# Editing an antibody Fv against a MoaD/ThiS family protein

The target is a MoaD/ThiS family protein from a Thorarchaeota archaeon.

Target sequence: MSASSLGEAMSEIIRKQMIRRVIVEEAKTVAELLAELEISMDHIVLVDGKKVSSDFVLRMEDNVVVLPKIAGG

Starting Fv, with heavy (HC) and light (LC) chains each numbered sequentially: VH: QVQLVQSGAEVKKPGASVKVSCKGSGYTSDYYIYHWVRQAPGQRLEWIGEIIVIILMLRYNQKFKGRVTLTVDISASTAYMELSSLRSEDTAVYYCARQDITDDYLEIWGQGTLVTVSS VL: DVVMTQSPLSLPVTPGEPASISCRSSQSALFDKRNTRLNWYLQKPGQSPQLLIYGVSNRASGVPDRFSGSGSGTDFTLKISRVEAEDVGVYYCMQSAYLPETFGQGTKVEIK

The predicted pose of the binder on its target:
């Protein structure tokens, strides 16, 4: 690990712990889901592994994963 | 500055397997999707599958289901594709390509690996 | 599978003249209400494919402005306003809205 690697390793652990697999119980937009989870729009939402925009309508059958966006550096 | 470097050309007999490696140089991240695409002589590009590194999600073209295995060694920044039960029609150049998970395109491509299947 | 159909498949051109390549998808490439997942790649002779246009009309970094993309729904076009000798190769459209991701047949652009 480099001189700043401990800080980077801790950031990586925290970021990975914020990865959430979500069951959507009724149709709603990505924006509505993030609001329900009290998460800002600085997250990425995947449906079946593909990034979707904030007005995409999520359904119960979708494999939904919420990720934090990568901060630079 | 970022490159994808693939393993060298392979010659295989029908029924064998091949494992192609794809190593990223320089800076790496787990917010990538590694894709595998092949091109038989004179044919179009054909998508084989992808691995979404951060969640280790695997998606395959159903044409290859049961014969293809995609893996990644995160610490080595290396993706692998193994194709089993090789046939002569599997003769192709195999490419890896990398997508940033926030983008909708394949930005960085490896140099390709020629796999020749002959009896 | 979504079938991507390119026209023409062979396009001999004279340098300095315009070129146009058509791509049609069997289903809409509109992935969500904002994003059409339609990209163009160029494979120069002896090289790996390289990204040319993404999201229908956005040029990738370093791509000259003589290349432009347009279209919507199922019909897409790549135009080269003035073909140069370095533009020879095979052009592929690709959709990534549906799995499996699929490419067109390719359009071979060559100097006549």
């Amino acid at each position: 690990m480099s001189a700043s690697s401990l800080g980077e390793a801790m950031s990586e652990i925290i970021r990975k712990q914020m990865i959430r697999r979500v069951i959507v119980e009724e149709a709603k937009t990505v924006a509505e889901l993030l609001a329900e989870l009290e998460i800002s729009m600085d997250h990425i939402v995947l449906v079946d592994g593909k990034k979707v925009s904030s007005d995409f309508v999520l359904r119960m059958e979708d494999n939904v994963v919420v990720l934090p966006k990568i901060a630079g550096g | 500055q970022v490159q994808l470097v693939q393993s060298g050309a392979e010659v295989k007999k029908p029924g064998a397997s091949v494992k192609v490696s794809c190593k990223g140089s320089g800076y790496t991240s787990d917010y990538y999707i590694y894709h595998w695409v092949r091109q038989a002589p004179g044919q179009r590009l054909e998508w084989i599958g992808e691995i979404i590194v951060i969640i280790l999600m695997l998606r395959y073209n159903q044409k290859f289901k049961g014969r293809v295995t995609l893996t990644v060694d995160i610490s080595a920044s290396t993706a692998y594709m193994e194709l089993s039960s090789l046939r002569s029609e599997d003769t192709a150049v195999y490419y890896c390509a990398r997508q940033d998970i926030t983008d909708d395109y394949l930005e960085i491509w490896g140099q390709g690996t020629l796999v020749t299947v002959s009896s | 599978d979504v079938v991507m159909t390119q026209s023409p498949l062979s396009l001999p051109v004279t340098p300095g003249e315009p070129a146009s390549i058509s791509c049609r998808s069997s289903q809409s490439a509109l992935f969500d209400k904002r994003n059409t997942r339609l990209n163009w790649y160029l494979q120069k002779p002896g090289q790996s494919p390289q990204l040319l246009i993404y999201g229908v009309s956005n040029r990738a970094s370093g791509v000259p402005d003589r290349f432009s993309g347009s279209g919507s729904g199922t019909d897409f076009t790549l135009k080269i306003s003035r073909v140069e000798a370095e533009d020879v190769g095979v052009y592929y459209c690709m959709q990534s809205a549906y799995l499996p991701e699929t490419f067109g047949q390719g359009t071979k652009v060559e100097i006549k």

All structures and effects here come from comparing computed models of the interface, and none is measured.

## Step 1: HC I52→L

HC I52→L leaves predicted binding essentially unchanged. Both isomers rest against target G49, which has no side chain and seems to accept either shape. The starting design remains the template, the best design so far, on which each step builds.

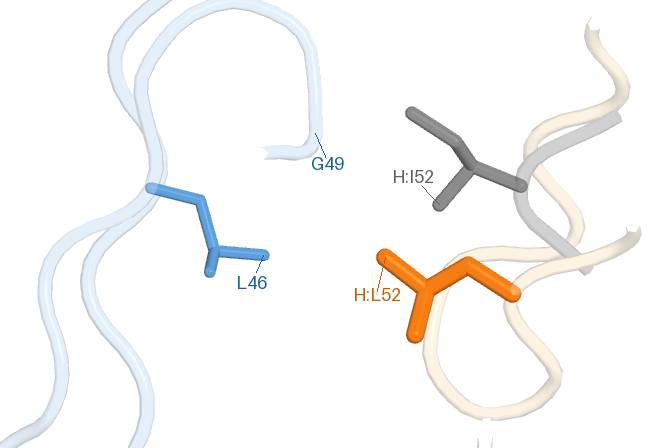
HC I52→L near target L46 and G49, with the old side chain gray, the new one orange and target residues blue. These views use one predicted model apiece and draw its polar contacts as dashes; the description keeps to bonds found in a majority of the models.

## Step 2: HC I101→P + LC D32→N

With HC I101→P + LC D32→N, predicted affinity decreases. In the template, HC I101 lies against target L46, while LC D32 hydrogen-bonds to target S53 and touches F56. The variant cannot be placed reliably. Proline may distort the loop, or asparagine may weaken the hydrogen bonds, but their effects cannot be separated. Neither is kept.

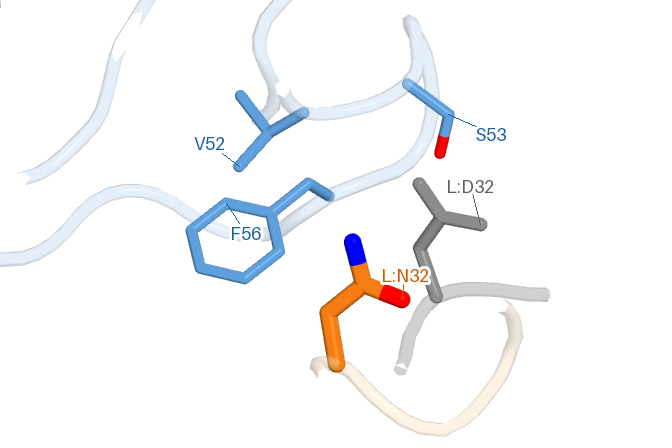
LC D32→N beside target V52, S53 and F56.

## Step 3: HC I54→V

Predicted binding is improved by HC I54→V. In CDR-H2, isoleucine touches target I19 and L67, whereas the shorter valine reaches only L67. HC Y31 also stops packing against target P68. These losses do not explain the gain, but valine enters the template.

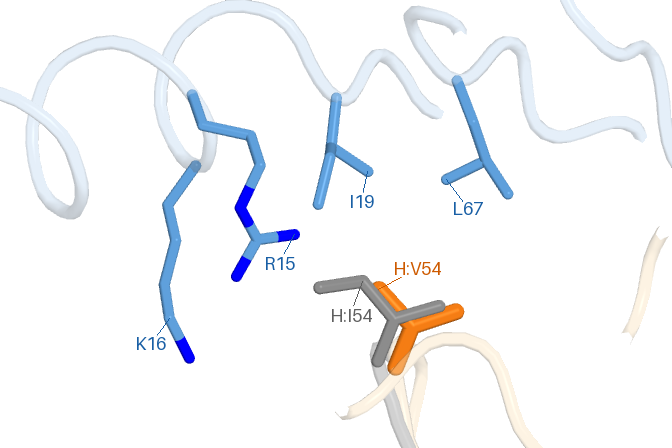
HC I54→V with target R15, K16, I19 and L67.

## Step 4: HC I52→Y

HC I52→Y reduces predicted binding. Isoleucine sits against target G49, and with tyrosine the model finds no dependable arrangement of the complex. The ring may be too bulky so near the target backbone. Isoleucine stays.

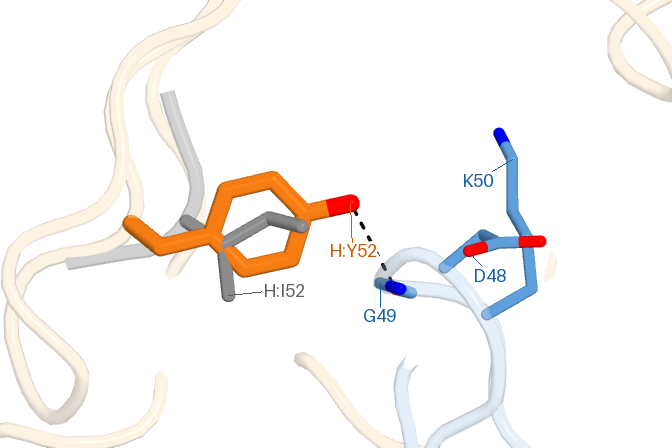
HC I52→Y near target D48, G49 and K50.

## Step 5: LC R34→G

After LC R34→G, predicted binding is about the same. Glycine gives up a CDR-L1 salt bridge to target D55, and LC D32 now lies near that like charge. The bridge apparently contributes little, perhaps because water competes for both partners. The template keeps arginine.

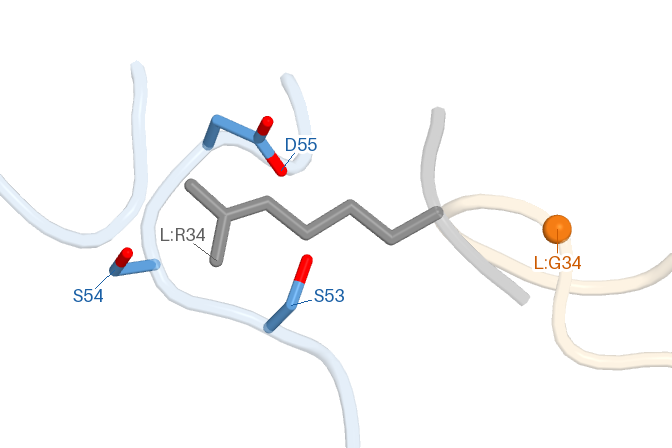
LC R34→G beside target S53, S54 and D55.

## Step 6: HC I55→M

Predicted affinity decreases with HC I55→M, which is dropped. Both residues contact target V65 and make a backbone hydrogen bond to target R21, and HC V54 even gains contact with target I19. The contacts leave the decrease unexplained, although flexible methionine may cost more to hold still than branched isoleucine.

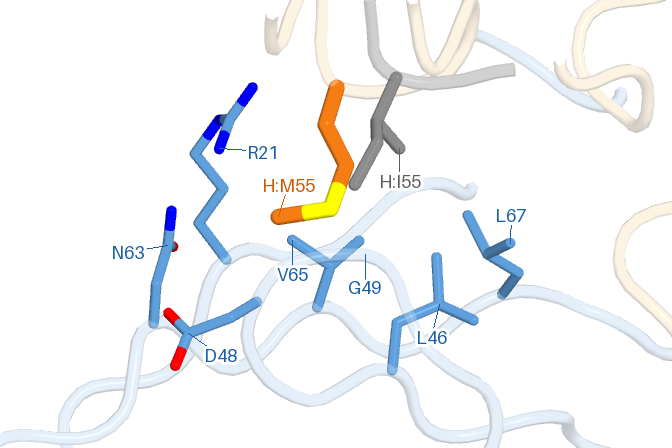
HC I55→M among target residues including R21, V65 and L67.

## Step 7: LC K33→R

LC K33→R makes no appreciable difference to predicted binding. Lysine lies against target D55, while arginine carries the same charge but only grazes it. Close contact here seems dispensable, and the template stands.

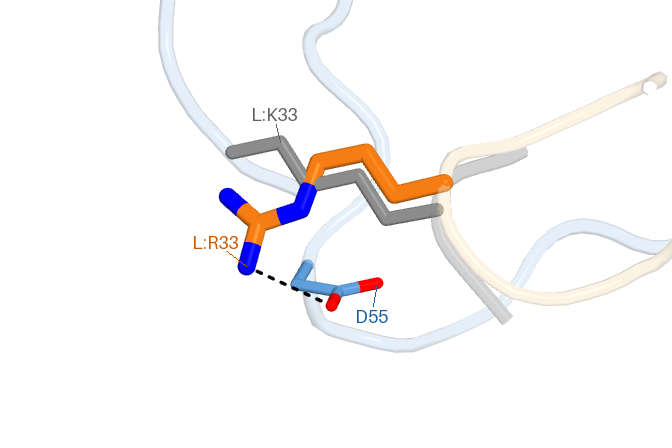
LC K33→R next to target D55.

## Step 8: HC Y31→H + HC E50→I

Predicted binding is greatly reduced by HC Y31→H + HC E50→I. In the template, HC Y31 nestles against target R15, I44 and I70 and hydrogen-bonds to the backbone of P68, whereas HC E50 hardly reaches target K50.

The variant yields no trustworthy complex. Losing the well-connected tyrosine is a plausible cause, but the pair does not isolate it. Both edits are discarded.

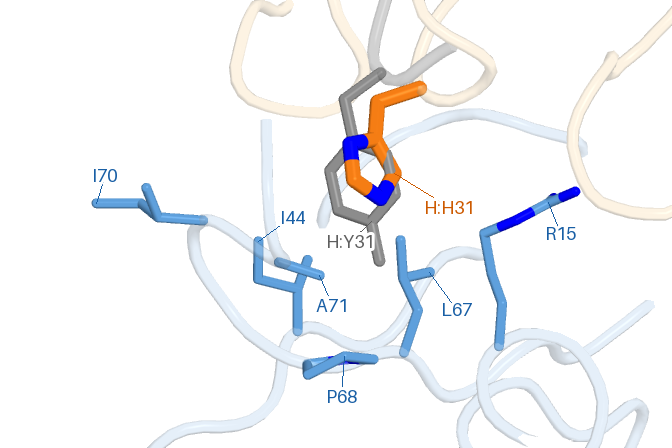
HC Y31→H among target R15, I44, L67, P68, I70 and A71.

## Step 9: HC S29→N

With HC S29→N, predicted affinity holds roughly steady. Asparagine settles against target I70, which serine only brushes, and HC Y31 again packs against target P68. Extra contact need not bring a net benefit, and serine is retained.

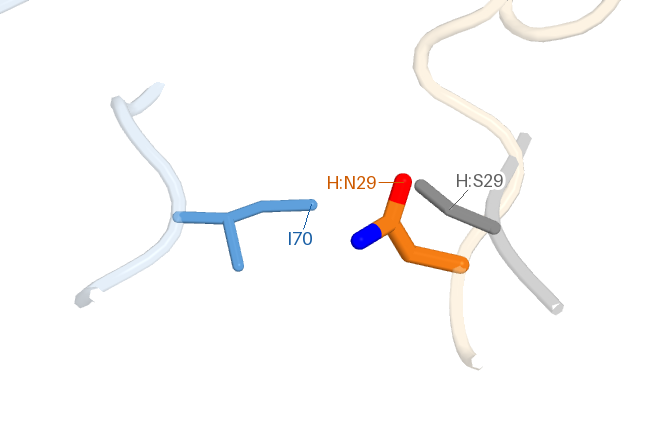
HC S29→N near target I70, with the old binder superimposed on the new pose.

## Step 10: HC T102→E

HC T102→E increases predicted affinity. Threonine, in CDR-H3, touches target I44 and makes a backbone hydrogen bond to target K51. Glutamate loses that bond but keeps the I44 contact, lies along K69 and forms salt bridges with both K51 and K69.

Its reach and negative charge probably suit this pair of lysines, while its methylene groups can still cover nonpolar surface. HC E102 joins HC V54 in the template.

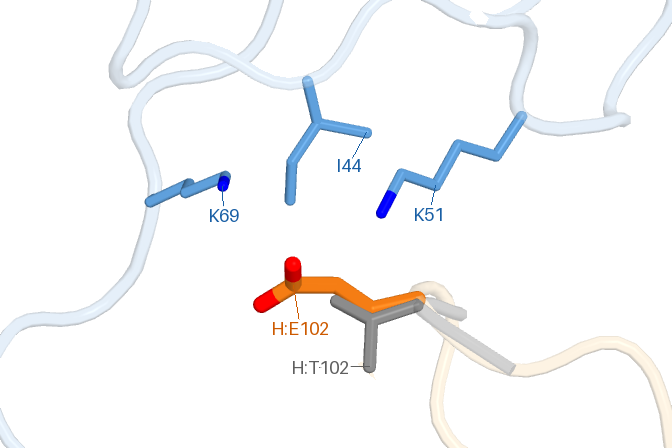
HC T102→E with target I44, K51 and K69.

## Step 11: HC D30→T

Predicted binding is effectively unchanged by HC D30→T. Aspartate forms salt bridges with R15 and K16 on a target helix but also sits near its negatively charged E12. Threonine makes no lasting contact, so the lost attraction and relieved repulsion may offset each other. Contacts around target D48 and K50 also shift, which complicates that reading. Aspartate stays.

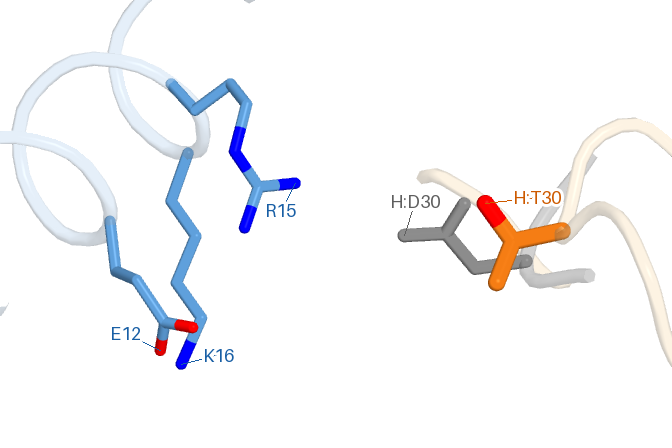
HC D30→T beside target E12, R15 and K16.

## Step 12: HC S29→G + LC K33→N

Combining HC S29→G + LC K33→N leaves predicted affinity much as it was. The serine only skims target I70, and the lysine target D55. Neither replacement holds a contact, but there was apparently little to lose. The pair is not carried forward.

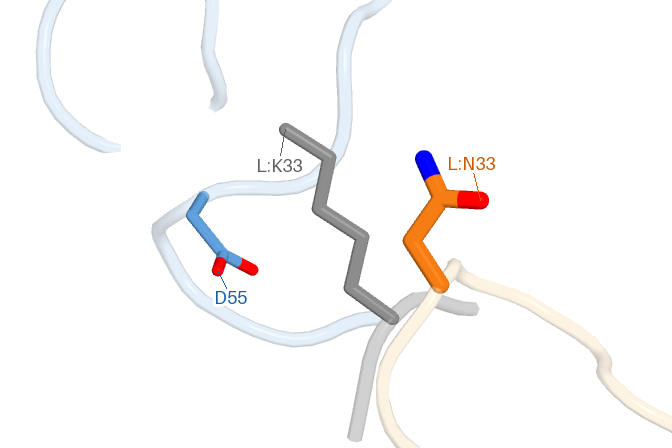
LC K33→N near target D55.

## Step 13: HC I52→Q

HC I52→Q decreases predicted affinity. Glutamine trades packing against target G49 for a hydrogen bond to its backbone, and HC M57 gains contact with target D48 and G49. The bond may not repay the cost of stripping water from an amide. With leucine tolerated and tyrosine disfavored, the position seems to prefer a medium-sized aliphatic side chain. The template keeps isoleucine.

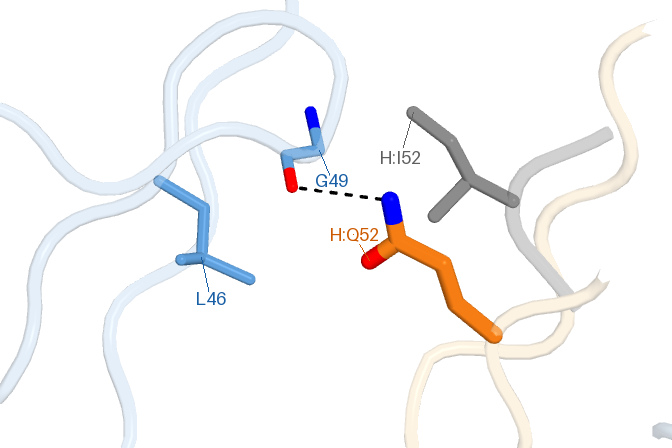
HC I52→Q near target L46 and G49.

## Step 14: HC I101→P + HC E102→L

Predicted affinity decreases sharply with HC I101→P + HC E102→L. In the template, HC I101 covers target L46 and HC E102 pairs with target K51 and K69. The variant's placement is too uncertain to read, but leucine cannot form salt bridges, and proline may reshape CDR-H3. As in step 2, proline's own share is unknown. Neither edit is adopted.

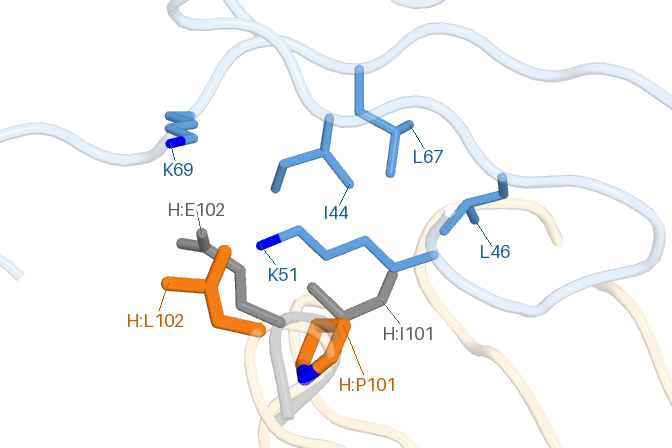
HC I101→P + HC E102→L overlaid on the template's pose, with target I44, L46, K51, L67 and K69.

## Step 15: LC F31→Y

Following LC F31→Y, predicted binding is practically unchanged. Both rings lie against target K50 and V52. Tyrosine adds a hydrogen bond to the backbone of target V47, which may merely replace one with water. Phenylalanine remains.

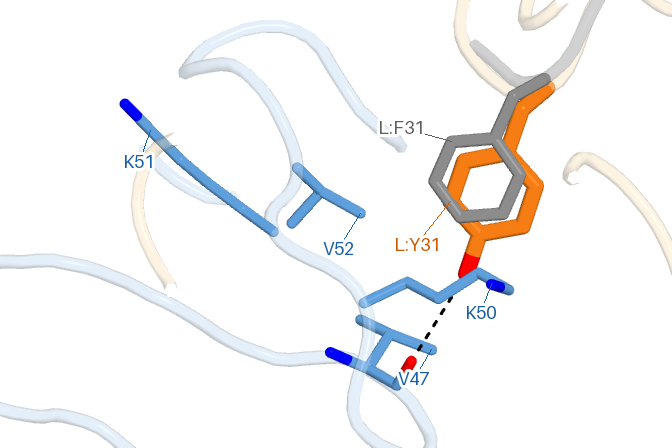
LC F31→Y with target V47, K50, K51 and V52.

## Step 16: HC E50→W + LC F31→W

HC E50→W + LC F31→W improves predicted binding. HC E50 has no stable target contact in this template, whereas HC W50 rests on target G49. LC W31 keeps phenylalanine's contacts with target K50 and V52, extends to V47 and hydrogen-bonds to the backbone of K51.

Elsewhere, HC R59 exchanges a hydrogen bond to the backbone of target D48 for a salt bridge with that residue, and no longer sits near the like charge of target K50. HC I55 gains target I19, while HC V54 loses target L67. The larger rings may cover this stretch of the target more fully, though neither can be credited alone. Both enter the template.

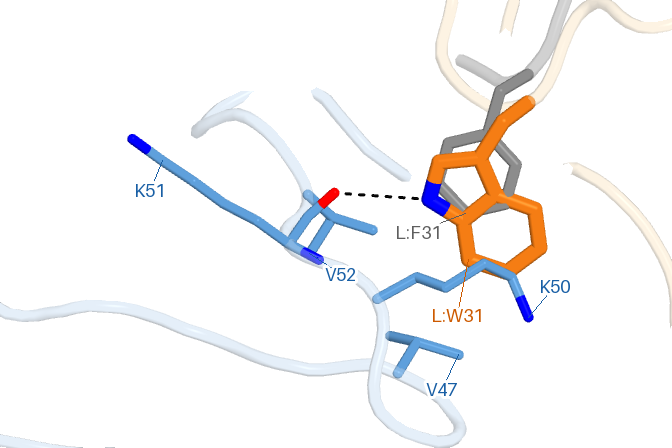
LC F31→W with target V47, K50, K51 and V52.

## The final design: HC E50→W + HC I54→V + HC T102→E + LC F31→W

This last template ranks best in the series. Its predicted binding is greatly improved over the start, and its interface is modelled with moderate confidence.

Final sequence: VH: QVQLVQSGAEVKKPGASVKVSCKGSGYTSDYYIYHWVRQAPGQRLEWIGWIIVVILMLRYNQKFKGRVTLTVDISASTAYMELSSLRSEDTAVYYCARQDIEDDYLEIWGQGTLVTVSS VL: DVVMTQSPLSLPVTPGEPASISCRSSQSALWDKRNTRLNWYLQKPGQSPQLLIYGVSNRASGVPDRFSGSGSGTDFTLKISRVEAEDVGVYYCMQSAYLPETFGQGTKVEIK

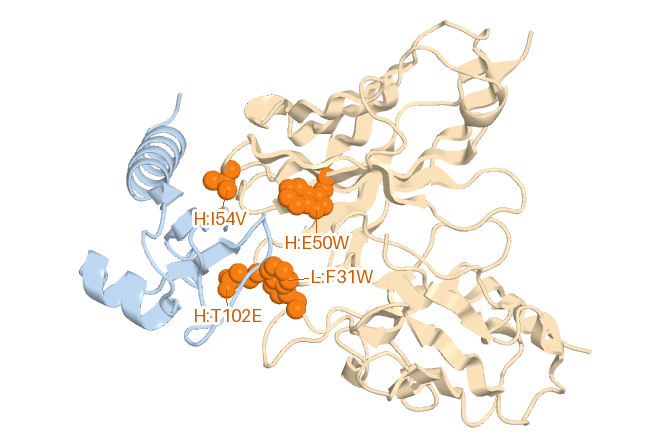
The final complex, with the target pale blue, the binder pale orange and side chains that differ from the start as orange spheres.

## What this target wants from a binder

The predictions favor glutamate at HC 102, facing target K51 and K69, amid largely nonpolar packing. That packing comes from tyrosine at HC 31 against target I44, L67, P68 and I70, and from isoleucines at HC 101 against target L46 and HC 55 against target V65. HC 52 suits isoleucine or leucine, and HC 54 does better with valine than isoleucine, for unclear reasons. Tryptophans at HC 50 and LC 31 are favored as a pair, along target V47 to V52.

The substitutions tried at HC 29, HC 30, LC 33 and LC 34 matter little, even where salt bridges disappear. The predictions argue against tyrosine or glutamine at HC 52 and methionine at HC 55. They also disfavor HC Y31→H + HC E50→I, and proline at HC 101 combined with either LC D32→N or HC E102→L.